# Sequential Redesign of a Nanobody Interface Against a DUF4440 Domain-Containing Protein

## The target and the starting design

The target was a DUF4440 domain-containing protein from Fulvivirga, and the binder was a nanobody, a single antibody domain that recognises its partner mainly through three loops, CDR1 to CDR3. The structures and the effects on binding described here were all computed by a structure prediction model. They are reasonable estimates, not measurements, and whether any of these designs binds in reality is unknown.

Target sequence: MLSAVMPEVKSQSNMEKQNVENVVRRFIHGADARDIRQVDAVLNVNFRAVINRLFGGEDLSIMTKDLYLDLLKNGKIGGDQRQIEFLMTDIVGNYAVVKAKFKGKELLFTNYILLIRTIDNEWLMVTDLPHVEKP

Starting binder sequence: QVQLQESGGGLVQPGGSLRLSCAASGRTDSAYAMSWFRQAPGKEREFVAVANSLFKYEFYADSVQGRFTVSRDDAKNTVYLQMNSLKPEDTAVYYCAISLNFFRFERPDYWGQGTQVTVSS

Computed backbone of the complex, before any changes:
Amino acid sequence: MLSAVMPEVKSQSNMEKQNVENVVRRFIHGADARDIRQVDAVLNVNFRAVINRLFGGEDLSIMTKDLYLDLLKNGKIGGDQRQIEFLMTDIVGNYAVVKAKFKGKELLFTNYILLIRTIDNEWLMVTDLPHVEKP
Amino acid sequence: QVQLQESGGGLVQPGGSLRLSCAASGRTDSAYAMSWFRQAPGKEREFVAVANSLFKYEFYADSVQGRFTVSRDDAKNTVYLQMNSLKPEDTAVYYCAISLNFFRFERPDYWGQGTQVTVSS
């Protein structure tokens, strides 16, 4: 009796982890392909990319969703071919935190990503904190 | 289109200093990532430094780290390269460049004409 419930619960937890990680995959592949509709679909309207001291710089830059999409559309960002390694995916209620590495052609990204679950049971990204290195 | 004009090259002794300038004119809305490259005789162009005014970062090739400083005057759309502790290996034509993609600054889209730097005993 208890064992039947345990496999079902574990399967549901693994499915939610896969759902969260698939949103991140769609974000990265969408940005690499500059597929604006794909990237738009995975970002909450209040999404922020929070970029602090990029390449050892001194400043904080906060990009709204609209600015992020505009930079993709105009070729200022994106256009890579990144391979994804998930390091941590943690889900509590309607929140998720992901730590992942994205290895591009010339850059290595290590990101903290925050997601929320909507009333419609969809996961959307709300914050991206990229650490960017030239390997 | 965008035009890039370098200046400040010359002959200098080892251990000396030079300051290069590059002014961007024309359609300067692409001038957020301005960079320096160099090409020694018989070699390929190599990345030296980049200044990005949107993300406000500076990045350097390992061979010049700690000796060269890139900076910008955004009001003039001008990038500078302060070169200190110069070595004979720094002898090259130095090019100013603009990259349209901010993260692919090692593959610029627009180039200046270059300015010669010679470091000789």

Residues are numbered sequentially along each chain, so binder positions do not follow a standard antibody scheme. Each candidate was built from the incumbent, the best design at that point, and replaced it only if its predicted binding improved.

In the starting model, CDR2 and CDR3 made the clear contacts. The binder's Leu54, Phe55 and Tyr57, all in CDR2, lay over a largely nonpolar part of the target that included Ile51, Leu54, Phe55, Met63 and Leu71. Nearby, the binder's Lys56 rested against the target's Asp59, and its Phe59 touched the target's Phe55 and Lys134.

CDR3 met a more polar and charged set of target loops. The binder's Asn101 hydrogen-bonded through its side chain to the backbone of the target's Gly78, while Phe102 paired backbone to backbone with the target's Lys76. The binder's Phe103 reached the target's Leu54, Ile77 and Leu107, and Phe105 reached its Phe55. At the far end of the loop, the binder's Glu106 formed a salt bridge with the target's Lys134, and Arg107 formed one with the target's Glu106. The binder's Arg104 sat less comfortably, close to the like-charged Arg34 of the target.

## E106R

Following E106R in CDR3, the binder–target complex was predicted to show impaired binding, and the edit was dropped. In the incumbent, the binder's Glu106 paired with the target's Lys134 and also rested against it, although the target's own Glu106 was close enough to repel it. With arginine there, the model no longer placed the side chain reliably, so no replacement contact could be read. The likely reason is charge: arginine cannot form a salt bridge with Lys134, and that loss seems to have outweighed any relief from the neighbouring glutamate.

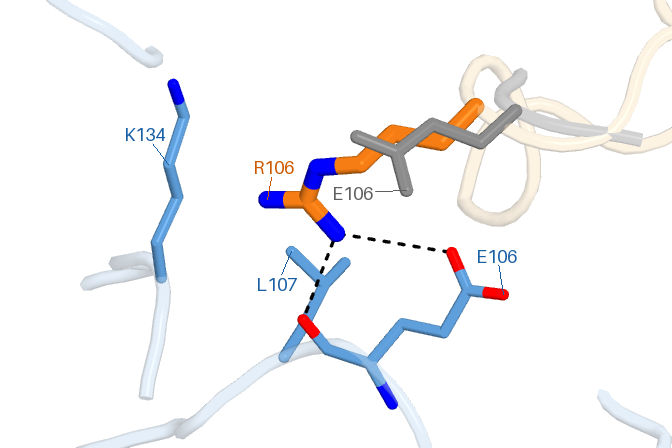
Close-up of E106R, with the old side chain in gray, the new one in orange, and the target's Glu106, Leu107 and Lys134 in blue. In every panel, a dashed line is a polar contact in that particular model; the text counts only contacts that most of the models share.

## F102M

If F102M was engineered into this binder, the target was predicted to find it a much tighter partner. The edit was carried forward. The binder's Phe102, in CDR3, had lain against the target's Lys76 while their backbones were hydrogen-bonded. Met102 kept both interactions and added a contact with the target's Leu71. Methionine is nonpolar and flexible, which may have let it follow the surface between the lysine chain and the leucine better than a rigid ring could.

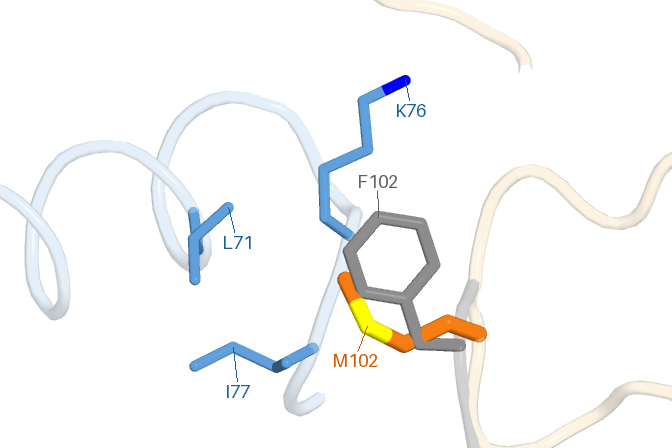
Close-up of F102M beside the target's Leu71, Lys76 and Ile77.

## A31T

Taken alone, the A31T candidate was predicted to bind the target about as tightly as the incumbent, which therefore stayed in place. Position 31 lies in CDR1, and neither the original alanine nor the new threonine held a steady contact with the target. Threonine's added hydroxyl can hydrogen-bond, but here it had no settled partner on the target, which probably explains why so little changed.

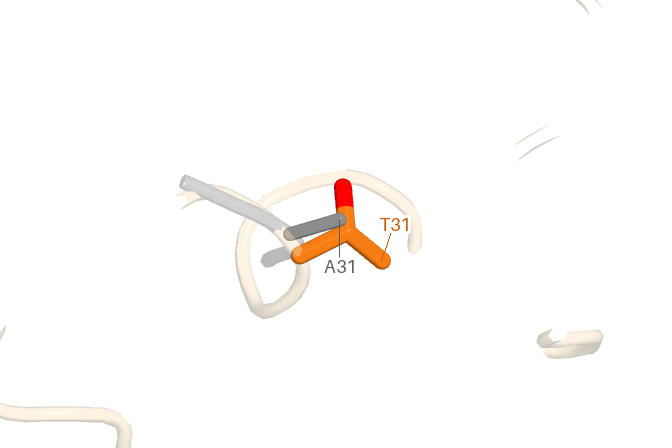
Close-up of A31T, with no target residue close enough to be drawn.

## F55I, Y57F, L100G and F105L

For the candidate combining F55I, Y57F, L100G and F105L, binding was expected to be far weaker than the incumbent's, and all four edits were discarded. The first two lie in CDR2 and the others in CDR3. Before the change, the binder's Phe55 covered the target's Ile51, Leu54 and Met63, and its Tyr57 lay against the target's Leu54 and Phe55. The binder's Leu100 only grazed the target's Gly75 and Lys76, while Phe105 rested on Lys134.

None of the four new side chains was placed with confidence. Three of the edits shortened or removed a nonpolar side chain, so lost coverage of the target is a plausible cause. Because the edits were made together, however, the damage cannot be assigned to any one of them.

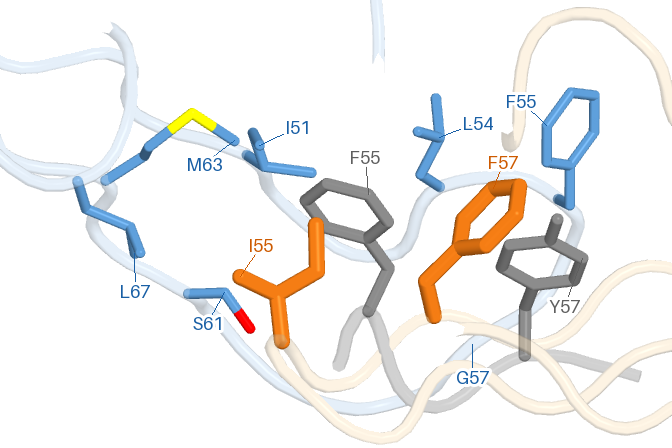
Close-up of F55I and Y57F, with the target's Ile51, Leu54, Phe55, Gly57, Ser61, Met63 and Leu67.

## L54F

Following L54F in CDR2, the binder–target complex was predicted to show improved binding, and the candidate became the incumbent. The binder's Leu54 had touched the target's Leu71, while its backbone hydrogen-bonded to the target's Ser61. Phe54 kept the contact with Leu71 and gained one with Met63, though the backbone hydrogen bond was no longer seen. Elsewhere, the binder's Phe103 now reached the target's Phe109, and its Arg107 lay against the target's Glu106. The simplest inference is that the larger aromatic side chain covered more of the nonpolar surface, enough to offset the lost hydrogen bond.

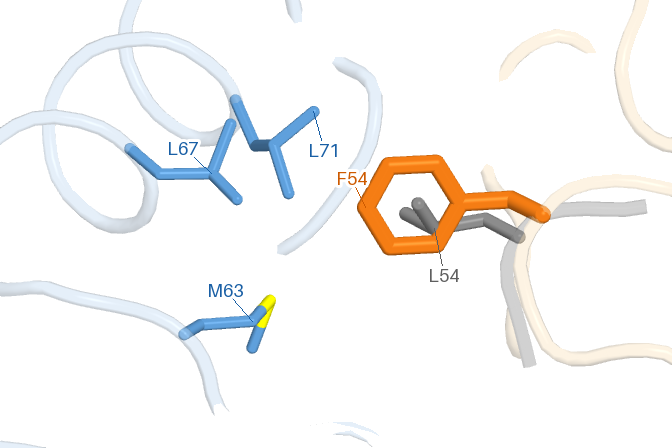
Close-up of L54F against the target's Met63, Leu67 and Leu71.

## F55L, E58T, L100R and F103L

If F55L, E58T, L100R and F103L were engineered into this binder together, the target was predicted to find it a tighter partner. All four were carried forward. Their direct contacts did not obviously account for the gain. In CDR2, the binder's Phe55 had touched the target's Ile51, Leu54 and Ser61, whereas Leu55 kept only Leu54. Position 58 brushed the target's Phe55 both as glutamate and as threonine.

In CDR3, position 100 likewise made only slight contact with the target's Gly75 and Lys76 before and after. Phe103 had reached the target's Leu54, Leu107 and Phe109, but Leu103 kept only Leu107. The binder's Arg107 also lost its salt bridge with the target's Glu106, and Phe105 lost its contact with the target's Phe55.

The gains lay elsewhere. In CDR1, the binder's Asp29 formed a salt bridge with the target's Lys76, and Ala31 came to rest on the same lysine. The binder's Phe54 also reached the target's Leu67. The new charge pair may have helped, but nothing here shows which edit was responsible.

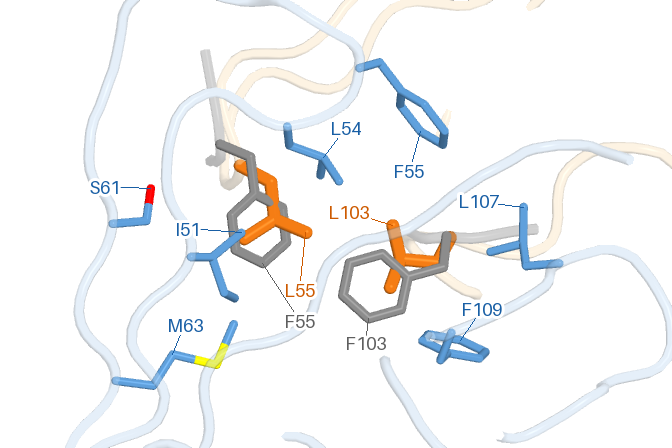
Close-up of F103L and F55L, with the target's Ile51, Leu54, Phe55, Ser61, Met63, Leu107 and Phe109.

## D29F

Taken alone, the D29F candidate was predicted to bind the target far less tightly than the incumbent, so Asp29 was retained. This CDR1 aspartate had formed a salt bridge with the target's Lys76. Phe29 found no steady contact, and the binder's Met102 lost its touch on the target's Ile77. The probable reason is that phenylalanine has no charge with which to answer the lysine.

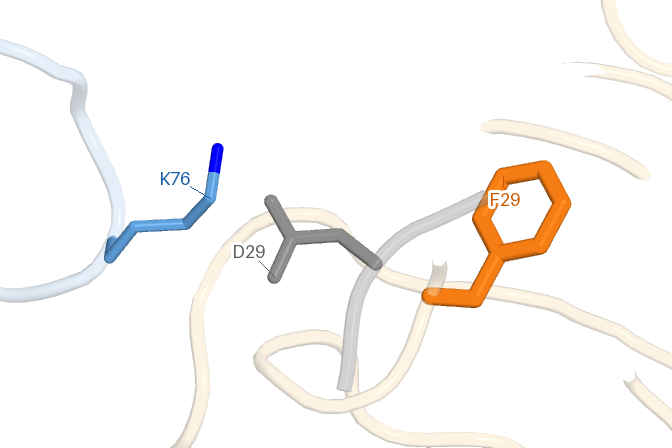
Close-up of D29F beside the target's Lys76.

## K56R

For the K56R candidate, binding was expected to be on par with the incumbent's, and the edit was not adopted. The binder's Lys56, in CDR2, had rested against the target's Asp59. Arg56 did the same, and added a salt bridge with that aspartate and a side-chain hydrogen bond to the backbone of the target's Leu60. Elsewhere, the binder's Tyr32 gained contact with the target's Lys76, while Met102 exchanged its contact with Lys76 for one with Met63. Both lysine and arginine carry the positive charge that suits Asp59, which may be why the extra bonds brought no predicted gain.

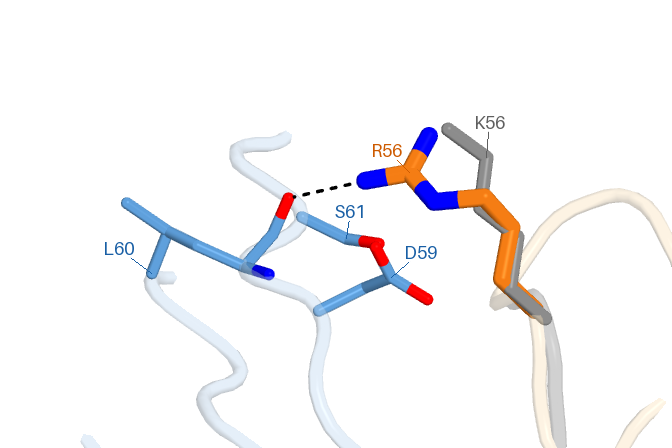
Close-up of K56R beside the target's Asp59, Leu60 and Ser61.

## F54W

Following F54W in CDR2, the binder–target complex was predicted to show severely impaired binding, and the binder kept Phe54. That phenylalanine had lain against the target's Leu67 and Leu71. Tryptophan is also aromatic, but the model could not settle on a position for it. Its greater bulk may have been too much for this site, where phenylalanine had been preferred to the smaller leucine.

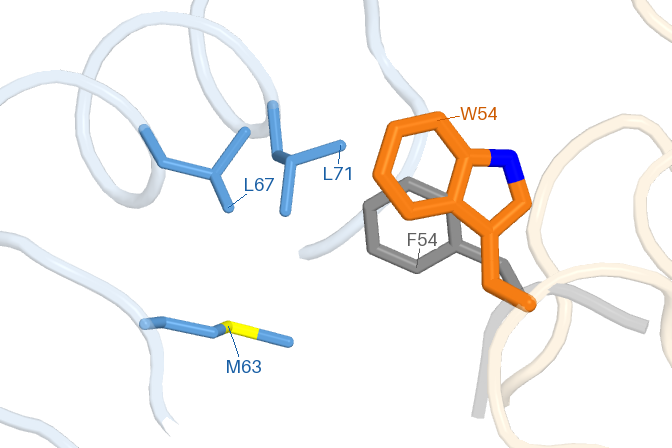
Close-up of F54W, with the variant laid onto the earlier design's pose, near the target's Met63, Leu67 and Leu71.

## F59Y

If F59Y was engineered into this binder, the target was predicted to find it an essentially unchanged partner. The incumbent stood. Both Phe59 and Tyr59, in CDR2, lay against the target's Phe55 and Lys134. The shared aromatic ring probably supplied what mattered, since tyrosine's extra hydroxyl gained no evident partner on the target.

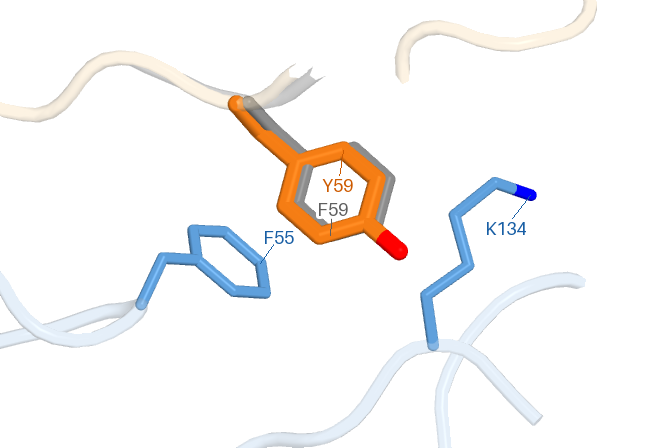
Close-up of F59Y against the target's Phe55 and Lys134.

## R104S

Taken alone, the R104S candidate was predicted to bind the target less tightly than the incumbent, and the edit was rejected. The binder's Arg104, in CDR3, had hydrogen-bonded through its side chain to the backbone of the target's Gly79 and rested against the target's Glu106, despite lying near the like-charged Lys105. Ser104 made only a hydrogen bond to Glu106.

Elsewhere, the binder's Arg100 gained a hydrogen bond to the backbone of the target's Asn74 but came close to Lys76. Asp29 and Ala31 lost their contacts with that lysine, and Met102 lost its contact with Ile77. Serine is short and uncharged, so it probably could not replace arginine's reach and its attraction to Glu106.

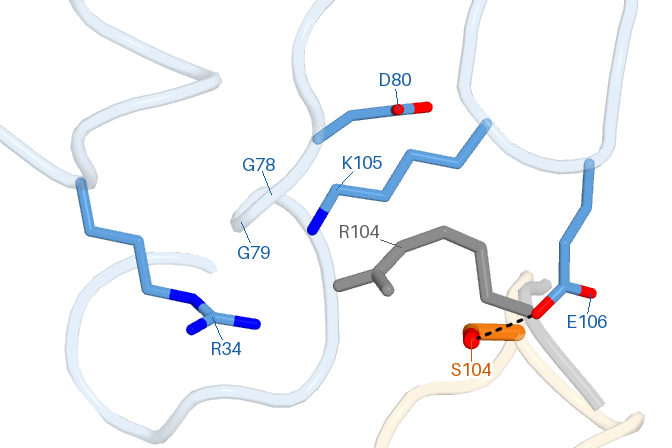
Close-up of R104S, with the target's Arg34, Gly78, Gly79, Asp80, Lys105 and Glu106.

## A31T on the later incumbent

For the A31T candidate, now built on a different background, binding was expected to be stronger than the incumbent's. This time the edit was carried forward. The binder's Ala31 already rested on the target's Lys76. Thr31 kept that contact and added a hydrogen bond to the lysine. The binder's Phe105 also regained the target's Phe55, although Arg100 moved near the like-charged Lys76 and Met102 lost Ile77. The threonine hydroxyl probably helped here because a polar partner was now within reach, as it had not been in the earlier attempt.

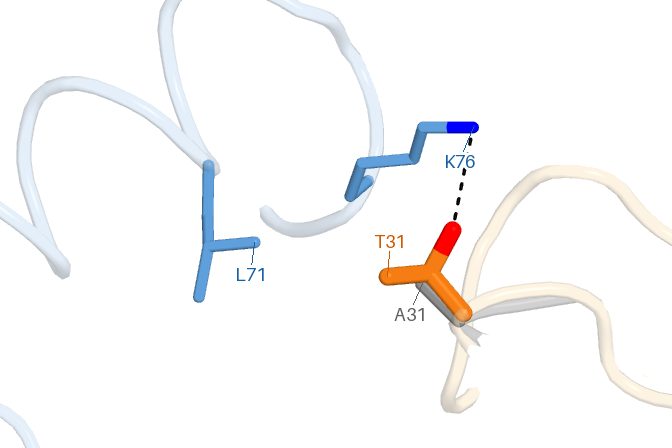
Close-up of A31T beside the target's Leu71 and Lys76.

## K56R on the later incumbent

Following K56R, the binder–target complex was again predicted to show essentially unchanged binding, and Lys56 remained. Arg56 once more paired with the target's Asp59 and hydrogen-bonded to the backbone of Leu60, where lysine had simply rested against the aspartate. The binder's Arg100 also moved out of the range of the target's Lys76. As before, the likeliest reading is that either positive side chain satisfied this site.

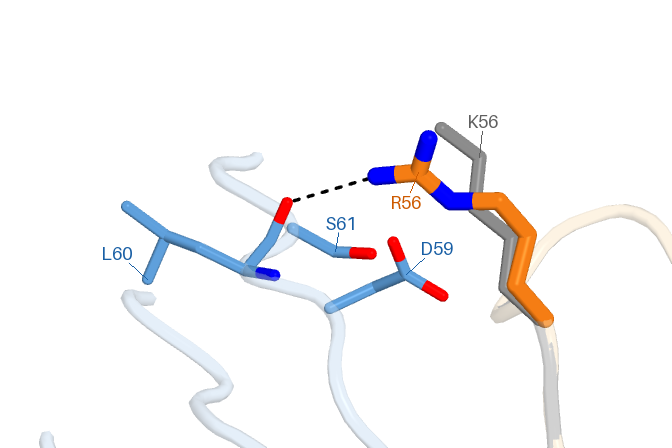
Close-up of K56R on the later incumbent, with the target's Asp59, Leu60 and Ser61.

## R100G

If R100G was engineered into this binder, the target was predicted to find it much the same partner as before, so the incumbent was kept. The binder's Arg100, in CDR3, had sat near the like-charged Lys76 of the target. Gly100 merely skimmed Gly75 and Lys76.

The binder's Arg107 regained its salt bridge with the target's Glu106, but Arg104 lost its contact with that residue, and the backbone of Phe105 lost its hydrogen bond to it. Arg100 had made no favourable contact of its own, which may be why removing it cost so little.

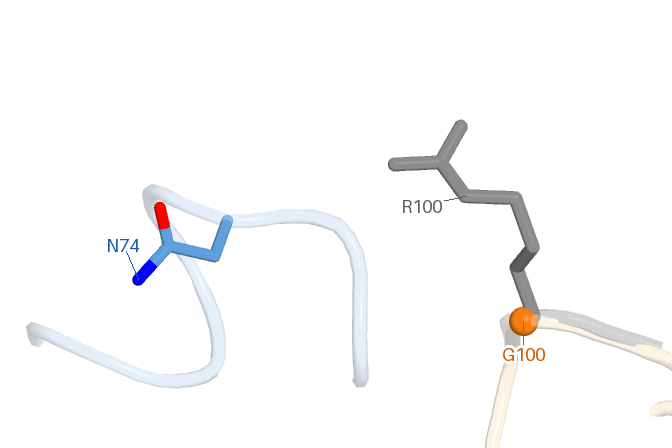
Close-up of R100G near the target's Asn74.

## T58G

Taken alone, the T58G candidate was predicted to bind the target far less tightly than the incumbent, and Thr58 was kept. This CDR2 residue had only skimmed the target's Phe55, so its contacts do not explain so large a loss. With glycine, the model gave no dependable placement. Glycine makes a backbone more flexible, and a less ordered CDR2 is one possible cause.

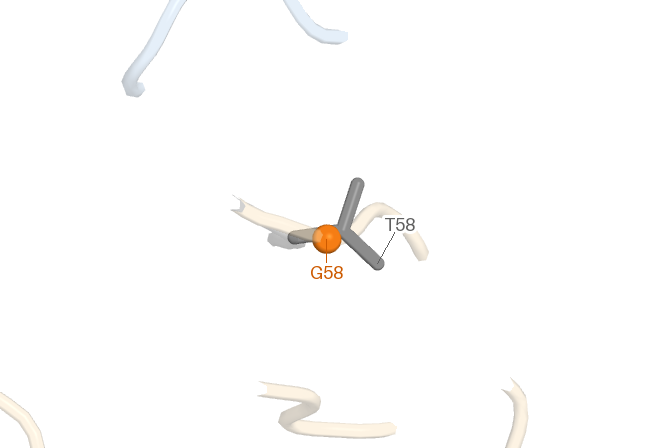
Close-up of T58G, with the variant laid onto the earlier design's pose and no target residue close enough to be drawn.

## N101H

For the N101H candidate, binding was expected to be about equal to the incumbent's, and the edit was not taken up. The side chains of both Asn101 and His101, in CDR3, hydrogen-bonded to the backbone of the target's Gly78. Histidine also lay against Lys76 and Ile77. Against this, the binder's Arg104 left the target's Glu106 and Lys105 for the neighbourhood of Arg34, and the backbone of Phe105 lost its hydrogen bond to Glu106. Keeping the polar link to Gly78 probably preserved most of what this position offered.

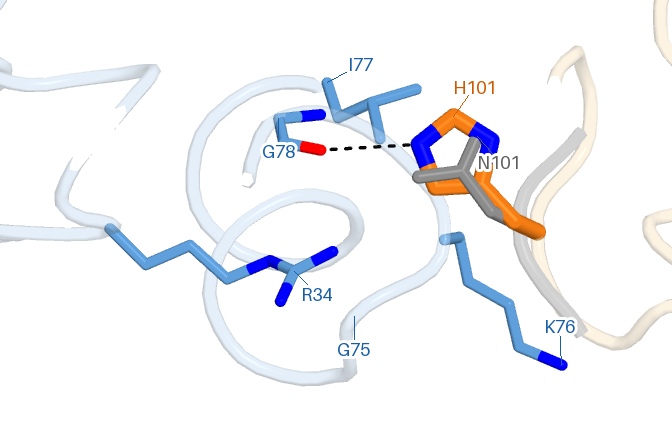
Close-up of N101H, with the target's Arg34, Gly75, Lys76, Ile77 and Gly78.

## The final design

The best design overall was the incumbent established by the second A31T candidate. Relative to the start, it carried A31T, L54F, F55L, E58T, L100R, F102M and F103L, and its predicted binding was far better.

Final binder sequence: QVQLQESGGGLVQPGGSLRLSCAASGRTDSTYAMSWFRQAPGKEREFVAVANSFLKYTFYADSVQGRFTVSRDDAKNTVYLQMNSLKPEDTAVYYCAISRNMLRFERPDYWGQGTQVTVSS

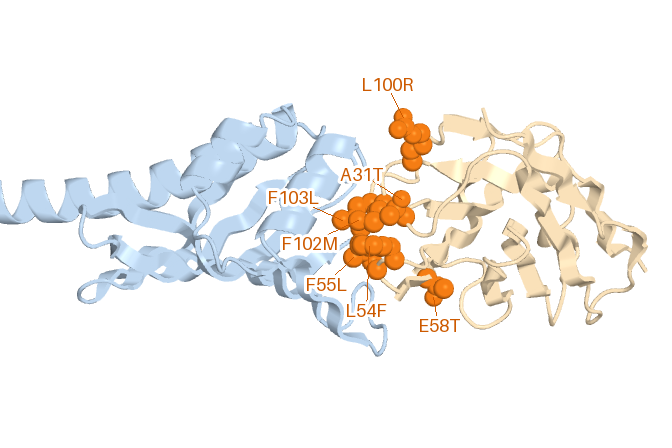
The whole final complex, with the target in pale blue, the binder in pale orange, and the side chains that differ from the start as orange spheres.

## What this target wants from a binder

The predictions favored a binder that covers the target's nonpolar surface with side chains of the right size and answers its charged loops with opposite charge. At binder position 54, facing the target's Leu67 and Leu71, phenylalanine was preferred to both the smaller leucine and the larger tryptophan. At position 102, flexible methionine was favored over phenylalanine. Position 59 accepted either phenylalanine or tyrosine, which suggests that it needs an aromatic ring.

The target's Lys76 was best met from CDR1, by an acidic Asp29 and, once the loop lay close enough, by a hydrogen-bonding Thr31. Glu106 suited the target's Lys134, and Arg104 suited the area around the target's Gly79 and Glu106. Position 56 seemed to need a positive charge opposite Asp59, from either lysine or arginine, and position 101 a polar side chain able to reach the backbone of Gly78.

Some lessons remain uncertain. Leucine at positions 55 and 103 arrived as part of a successful group, so its own value is unknown, as are the separate effects of the edits at positions 57 and 105. Arginine at position 100 also arrived in that group, but later proved no better than glycine in the predictions.

The predictions advise against reversing the charge at position 106, placing a nonpolar ring at position 29, shortening Arg104 to serine, or putting glycine at position 58. They also suggest that added contacts do not guarantee a gain in predicted binding, and that an edit with no predicted effect in one design may help in another.